# Mutations in a minibinder against the S-Ena type endospore appendage

The target is the S-Ena type endospore appendage of Aneurinibacillus aneurinilyticus.

Target sequence: MGCKDGMGFTCCPEKEFVQDKLCCDIRLTTTTATTVYILDSSIACAGLFASGMIKNCNTAVTDTLTVTFLRGTTTIRTITIPAGGCAAFTVSGFDTINVVAAAATPEAPAVGEICITPRYRIG

Starting binder sequence: SHEYLRRLREGRPINANMLYEIILRQFPARSAEVRDLRRQVAAIRRRAEAIGSINGAIPAADAPTFRAVMSRLREILEQQ

Folding the sequences together gives this model.
């Protein structure tokens, strides 16, 4: 199953699609930082301008998702999303999106969704 | 696939599964360099599987290597 487009920011696992959005599931079995979005830095001289949303589909109150927008090794923005929450974003200047789950095991994976509409300039 | 290759050529985001497919189908494994790049992506895919990734997301520690492979493959395409 590939990425799905969605609209109507409802709690997981509902899948809703919006034309012009690309959505992917987030599923992690460890708390290792994971890159969920990456662009070749040489193409995005000014980085990306993008809007979207990230859903945290975990149920335990302490099971946060920490989302970091980066340009190279520099942090541009950090968003912490509580369980059951959804954060809409508009961020520019990044080339990478990383996610860290506060809790994740193979038996109880961290789950969520990212939808993003990126725009970038070549050159 | 042609769409995945177009994404690579244009510098659009691709995931580890897409990059592996591009290498297998669009880059003949006749050169040592291409074989090495393929091996690197396969290793990244194995680590992504180990962390439970189902959509081609990769460990953050692998992001620089993944980006370098994308850039090198695009350079090879330009050299024809």
């Amino acid at each position: 199953m590939g990425c799905k487009d969605g609209m109507g920011f409802t709690c997981c696992p509902e899948k809703e699609f919006v034309q012009d959005k690309l959505c992917c599931d987030i599923r992690l079995t460890t708390t290792t930082a994971t890159t969920v979005y990456i662009l070749d830095s040489s193409i995005a001289c000014a980085g990306l301008f993008a809007s979207g949303m990230i859903k945290n589909c975990n149920t335990a109150v302490t099971d946060t998702l920490t989302v970091t927008f980066l340009r190279g090794t520099t942090t541009i923005r950090t968003i912490t999303i509580p369980a059951g929450g959804c954060a809409a974003f508009t961020v520019s200047g990044f080339d990478t999106i990383n996610v860290v789950a506060a809790a994740a095991t193979p038996e109880a994976p961290a789950v969520g969704e990212i939808c993003i509409t990126p725009r970038y300039r070549i050159g | 696939s042609h769409e995945y290759l177009r994404r690579l050529r244009e510098g659009r985001p691709i995931n580890a599964n897409m990059l592996y497919e591009i290498i297998l189908r669009q880059f003949p494994a006749r050169s040592a360099e291409v074989r090495d790049l393929r091996r690197q992506v396969a290793a990244i895919r194995r680590r992504a599987e180990a962390i439970g990734s189902i959509n081609g997301a990769i460990p953050a520690a692998d992001a620089p290597t993944f980006r370098a492979v994308m850039s090198r493959l695009r350079e090879i395409l330009e050299q024809q």

All structures and outcomes here come from computational prediction, and none has been measured in an assay.

## Arg74Leu

Versus the parent sequence, initially the starting binder, Arg74Leu is predicted to bind far worse. In the binder's fourth helix, Arg74 forms a salt bridge with target Asp40, hydrogen-bonds to target Ser42 and rests against target Ile43. Leucine can supply neither polar bond, which may explain why the variant has no reliable placement.

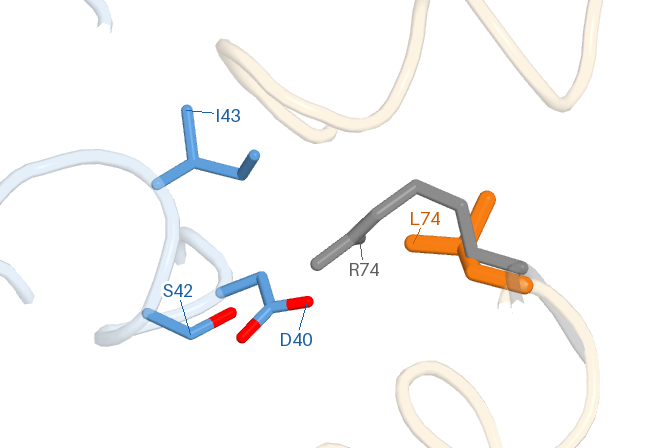
Arg74Leu is overlaid on the parent's pose near target Asp40, Ser42 and Ile43, with the old side chain gray, the new one orange and target residues blue. Here and below, any dashes link polar atoms that lie close in one sampled model; the discussion ignores those that don't recur across predictions.

## Ala60Asp

The modelled interaction of the Ala60Asp variant loses much of the parent's strength. Ala60, also in helix 4, shares a backbone hydrogen bond with target Ala33 and fits against that residue and Thr34. The variant's binding geometry is uncertain; a charge is probably costly in such a close fit.

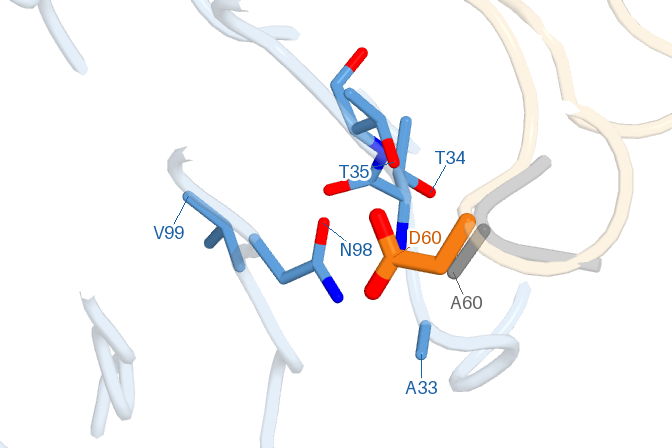
Ala60Asp is overlaid on the parent's pose near target Ala33, Thr34 and Asn98.

## Ala50Tyr and Phe66Asp

Combining Ala50Tyr and Phe66Asp gives a much looser predicted binder, with no dependable pose. Ala50, in helix 3, only grazes target Thr29, whereas Phe66, in helix 4, packs against target Ile38. Losing that hydrophobic contact is a plausible cause, but this step cannot separate the mutations.

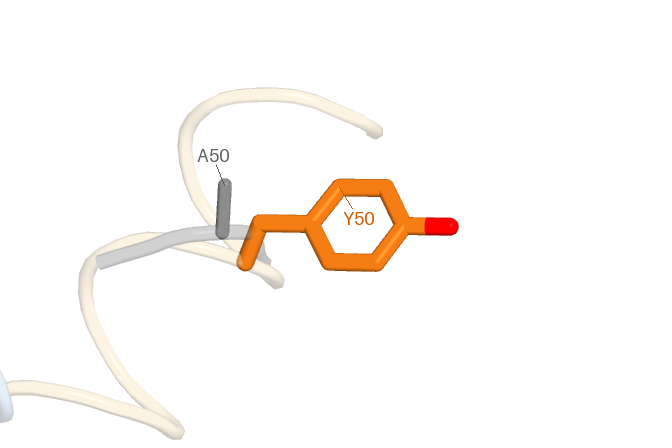
Ala50Tyr is overlaid on the parent's pose, with no target residue near enough to draw.

## Ala60Arg

Predicted affinity for the Ala60Arg variant falls sharply. As with aspartate, no convincing complex replaces the one in which alanine meets target Ala33 and Thr34. Both charges fare badly, suggesting that this site prefers a compact, nonpolar side chain.

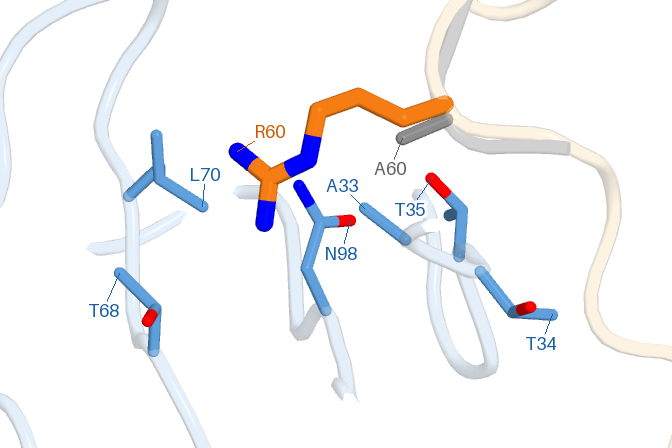
Ala60Arg is overlaid on the parent's pose near target Ala33, Thr34 and Asn98.

## Ala57Met

Against the target, the Ala57Met form performs far better in prediction and becomes the parent sequence. In this binder loop, alanine reaches only target Val36, while methionine also reaches Ile26, probably filling hydrophobic space between the two strand residues. Nearby, binder Ile54 gains packing against target Asp25 and Arg27. Binder Ile51 shifts from target Thr34 to Thr30 and loses a backbone hydrogen bond with target Thr29.

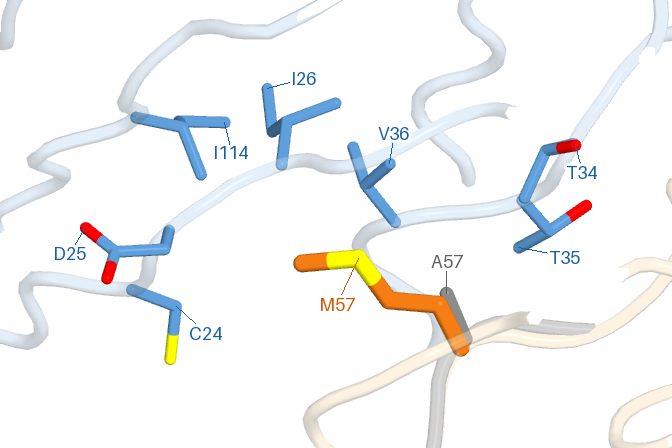
Ala57Met is shown with target residues including Ile26 and Val36.

## Ile54Asn

Versus the new parent sequence, Ile54Asn is predicted to bind worse. The loop isoleucine lies against target Asp25 and Arg27, whereas asparagine keeps no persistent contact. Nonpolar packing seems more useful here than a polar group, even beside charged residues. New contacts from binder residues 13 to 15 do not compensate.

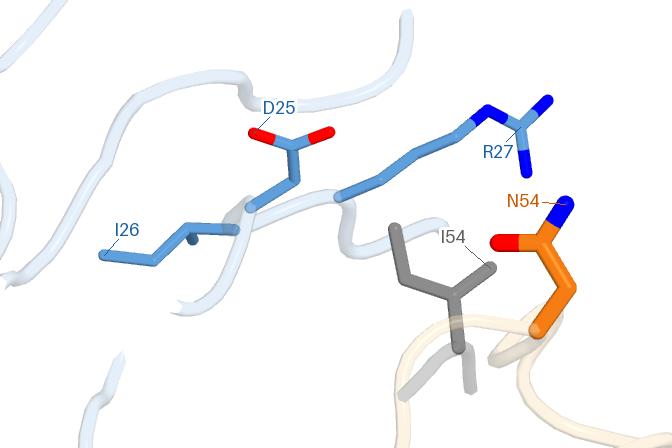
Ile54Asn is shown with target Asp25, Ile26 and Arg27.

## Ile51Val and Ser71Phe

With Ile51Val and Ser71Phe, the computed interaction weakens greatly. Val51, in helix 3, packs against target Thr32 in place of Thr30 and adds a backbone hydrogen bond with target Thr29. In helix 4, the hydrogen bond from Ser71 to target Asp40 gives way to phenylalanine packing against target Ser42. That lost bond may matter, although neither mutation is tested alone.

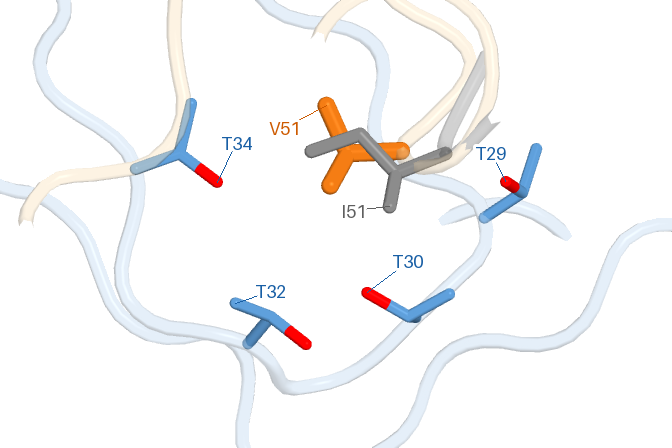
Ile51Val is shown with target Thr29, Thr30, Thr32 and Thr34.

## Ala63Pro

The Ala63Pro mutation yields a far looser predicted binder that cannot be placed with confidence. Ala63 makes only marginal contact with target Thr35 and Ile38, so lost packing explains little. Proline lacks a backbone amide hydrogen and probably distorts helix 4.

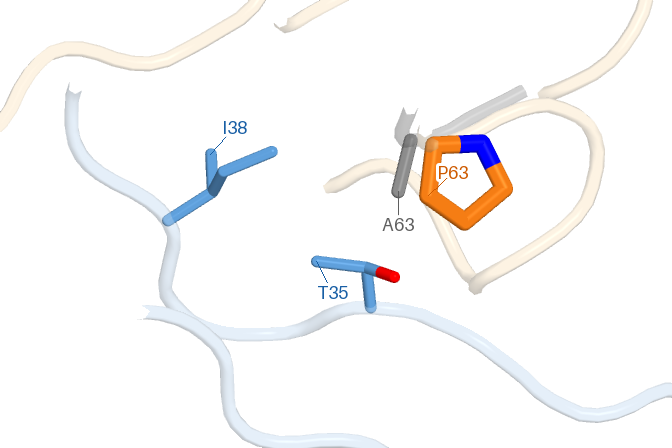
Ala63Pro is overlaid on the parent's pose near target Thr35 and Ile38.

## Gly52Tyr

Predicted affinity for the Gly52Tyr variant drops steeply. The glycine backbone hydrogen-bonds to target Arg27; tyrosine loses this bond and leans on target Thr29. Despite some new packing elsewhere, hydrogen bonds from binder Ile51 to target Thr29 and from binder Arg67 to target Leu39 also disappear. The loop may need glycine's small size or conformational freedom.

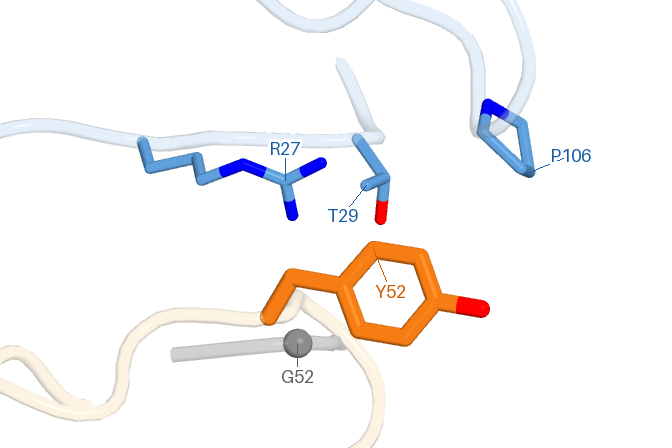
Gly52Tyr is shown with target Arg27, Thr29 and Pro106.

## Ile14Val and Ser53Thr

The form carrying Ile14Val and Ser53Thr is predicted to outperform the parent sequence, and both loop mutations are carried forward. Position 14 only brushes target Ile38 before and after. Ser53 scarcely meets target Arg27, whereas Thr53, with its extra methyl group, packs against target Thr34. This contact could explain the gain, but the pairing leaves the credit unassigned.

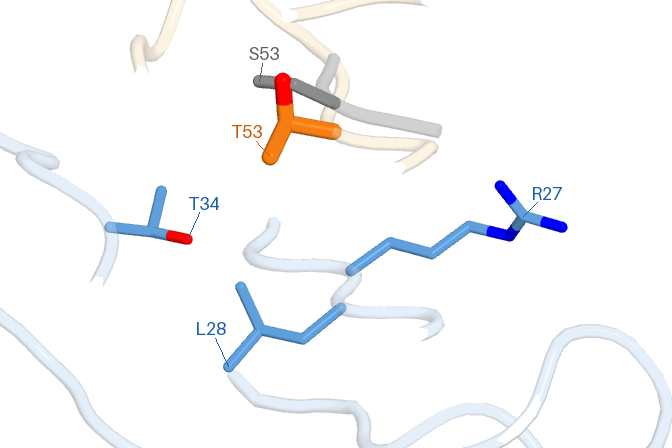
Ser53Thr is shown with target Arg27, Leu28 and Thr34.

## Ile58Ala

Versus the parent sequence, Ile58Ala is expected to bind far worse. This loop isoleucine both packs against target Thr35 and pairs with its backbone, and the variant has no well-defined pose. Alanine retains the same backbone groups, so the larger side chain probably helps hold them in register.

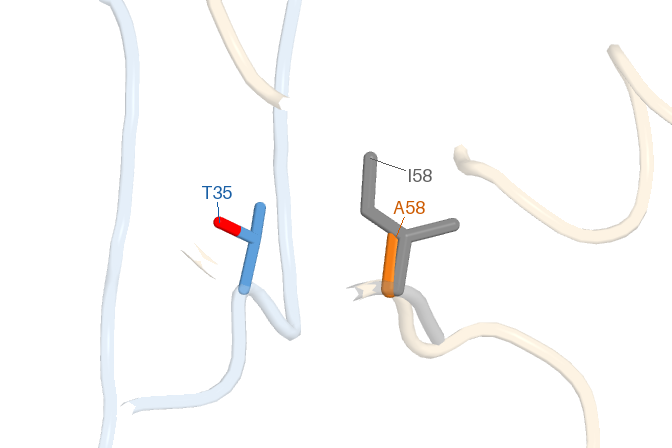
Ile58Ala is shown with target Thr35.

## Arg74Phe

The modelled interaction of the Arg74Phe variant is far weaker than the parent's. The salt bridge to target Asp40 is no longer possible, and no trustworthy pose emerges. Together with the leucine result, this suggests that hydrophobic bulk cannot replace the positive charge.

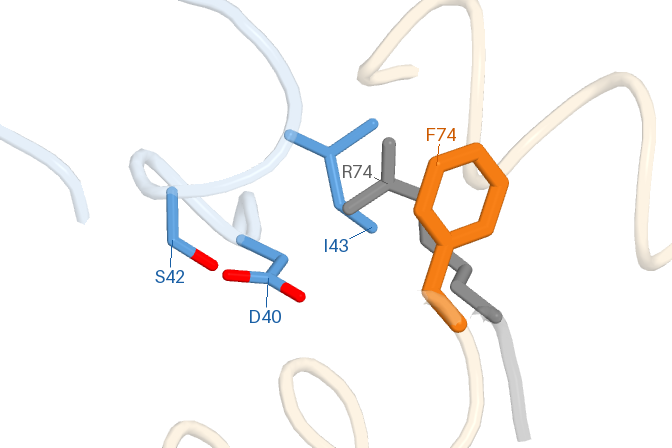
Arg74Phe is shown with target Asp40, Ser42 and Ile43.

## Met57Leu

Met57Leu produces a much looser predicted binder than the parent sequence. Leucine keeps target Val36 and picks up Cys24 and Thr34, but, like the original alanine, misses target Ile26. The reach of methionine's flexible, unbranched chain appears to matter more than hydrophobicity alone.

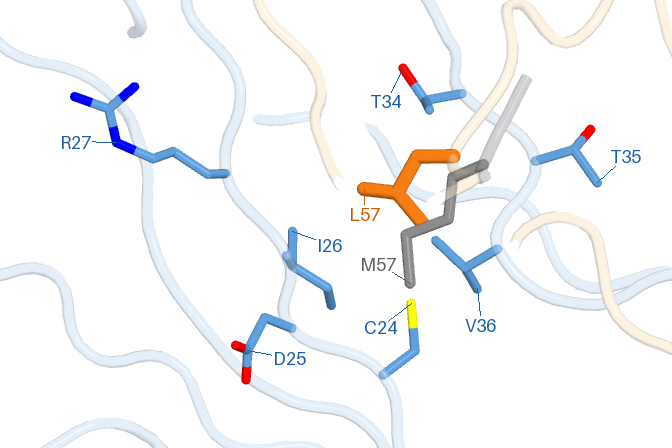
Met57Leu is shown with target residues including Cys24, Ile26, Thr34 and Val36.

## Glu10Ser

Predicted affinity for the Glu10Ser variant goes down by a large margin. Glu10, in helix 1, packs against target Ile122, which the shorter serine only skims, along with target Ile43, Tyr120 and Arg121. Length may matter, though this modest contact change does not fully explain so large a loss.

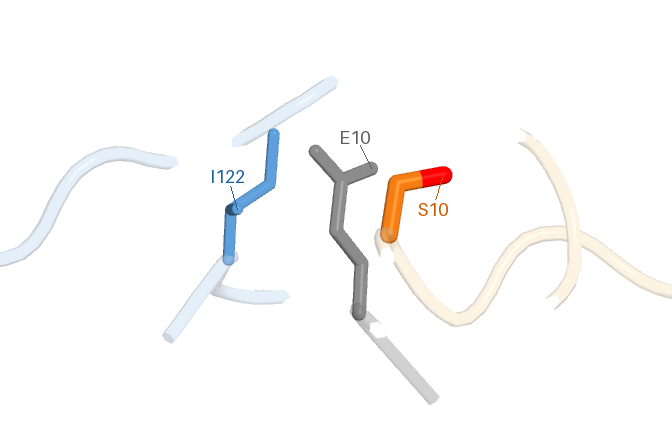
Glu10Ser is shown with target Ile122.

## Pro13His

Against the target, the Pro13His form is predicted to perform better and becomes the parent sequence. The loop proline packs against target Tyr37, Leu39 and Tyr120. Histidine keeps Tyr37, exchanges the others for target Leu22, and hydrogen-bonds to the backbone of target Ile38. A ring that both packs and donates a hydrogen bond seems well suited to this strand. Binder Arg67 also gains a bond to the backbone of target Asp95.

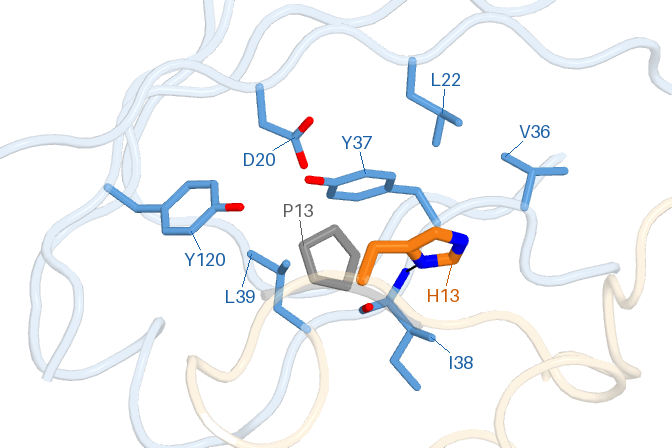
Pro13His is shown with target residues including Leu22, Tyr37 and Ile38.

## Arg12Met

Versus the parent sequence, Arg12Met is predicted to bind about equally well and is not retained. The loop arginine forms a salt bridge with target Asp20, and both hydrogen-bonds to and packs against target Tyr120. Methionine simply packs against both, while binder Ile51 gains a backbone bond with target Thr29. The charge therefore appears dispensable when packing remains.

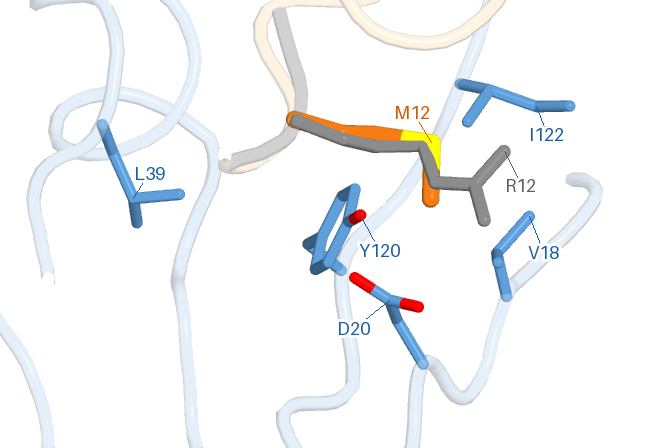
Arg12Met is shown with target residues including Asp20 and Tyr120.

## Asn55Tyr and Ala63Ile

With Asn55Tyr and Ala63Ile, the computed interaction loses a great deal of strength, and the pose is unresolved. Loop residue Asn55 hydrogen-bonds to the backbone of target Asp25, while Ala63 sits just beside target Thr35 and Ile38. Losing the bond or crowding either site could be responsible.

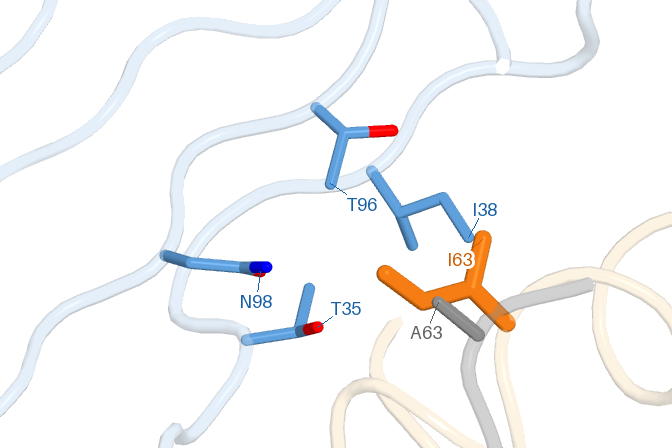
Ala63Ile is shown with target Thr35, Ile38, Thr96 and Asn98.

## Gly11Ser and His13Asp

Together, Gly11Ser and His13Asp give a far looser predicted binder. Ser11 loses the glycine's backbone hydrogen bond with target Asp40. Asp13 gives up the histidine's contacts with target Tyr37 and Ile38 and hardly reaches target Leu22. Binder Arg7 and Arg12 lose their salt bridges to target Asp20, and binder Glu10 leaves target Ile122. Either mutation could dislodge this region, perhaps through altered loop shape or repulsion from target Asp20.

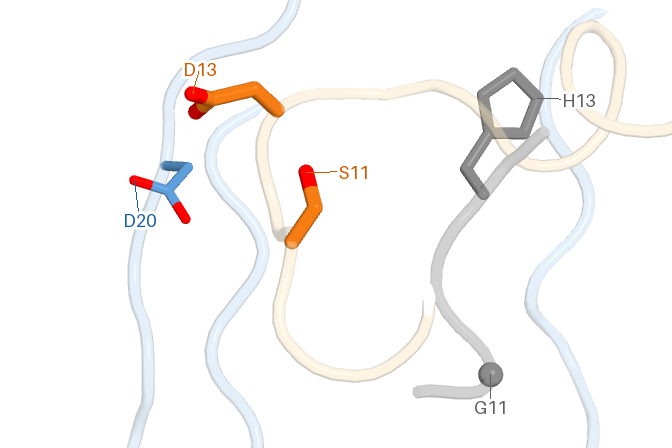
His13Asp and Gly11Ser are shown with target Asp20, with the old binder overlaid on the new pose.

## Ala60Val and Ala63Val

Predicted affinity stays about the same with Ala60Val and Ala63Val, and the parent sequence is kept. Val60 preserves alanine's contacts and adds target Asn98, while Val63 packs against target Thr35. Gains elsewhere accompany losses, including the bond from binder Ser71 to target Asp40. Small nonpolar side chains seem tolerated at both positions, at least together.

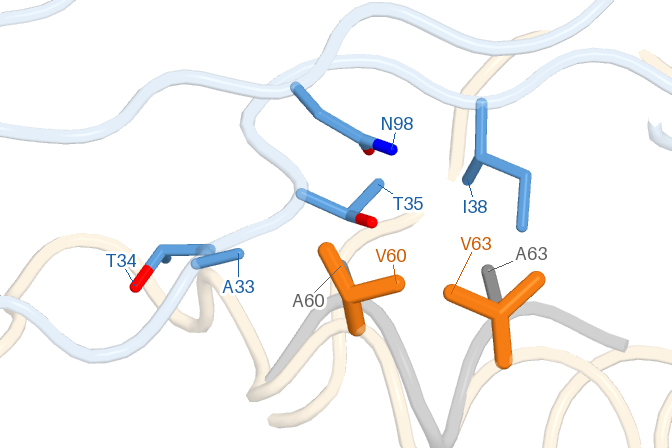
Ala60Val and Ala63Val are shown with target residues including Ala33, Thr35 and Asn98.

## The final design and the target's preferences

The best design carries Pro13His, Ile14Val, Ser53Thr and Ala57Met. It has a confidently modelled interface and is predicted to bind far better than the starting binder.

Final sequence: SHEYLRRLREGRHVNANMLYEIILRQFPARSAEVRDLRRQVAAIRRRAEAIGTINGMIPAADAPTFRAVMSRLREILEQQ

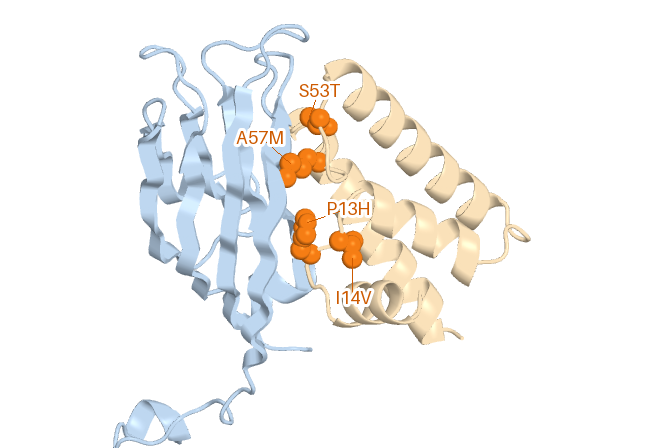
The final complex has the target in pale blue, the binder in pale orange and the side chains that differ from the start as orange spheres.

The predictions favor a binder loop fitted closely to the target's strands: glycine at 52, isoleucine at 54 and 58, and methionine at 57 to span target Ile26 and Val36. At the other contacting loop, they favor histidine at 13 to bond with the target backbone, supported by glutamate at 10, while position 12 accepts arginine or methionine.

In helix 4, they favor arginine at 74 opposite target Asp40 and small nonpolar residues at 60 and 63. Arg67 bonds extensively around target Asp95 but is never varied. Support for binder Gly11, Thr53, Asn55, Phe66 and Ser71 comes only from paired mutations.

The predictions argue against charge at 60, proline at 63, hydrophobic replacements at 74, bulk at 52, asparagine at 54, leucine at 57, and shortened side chains at 10 or 58.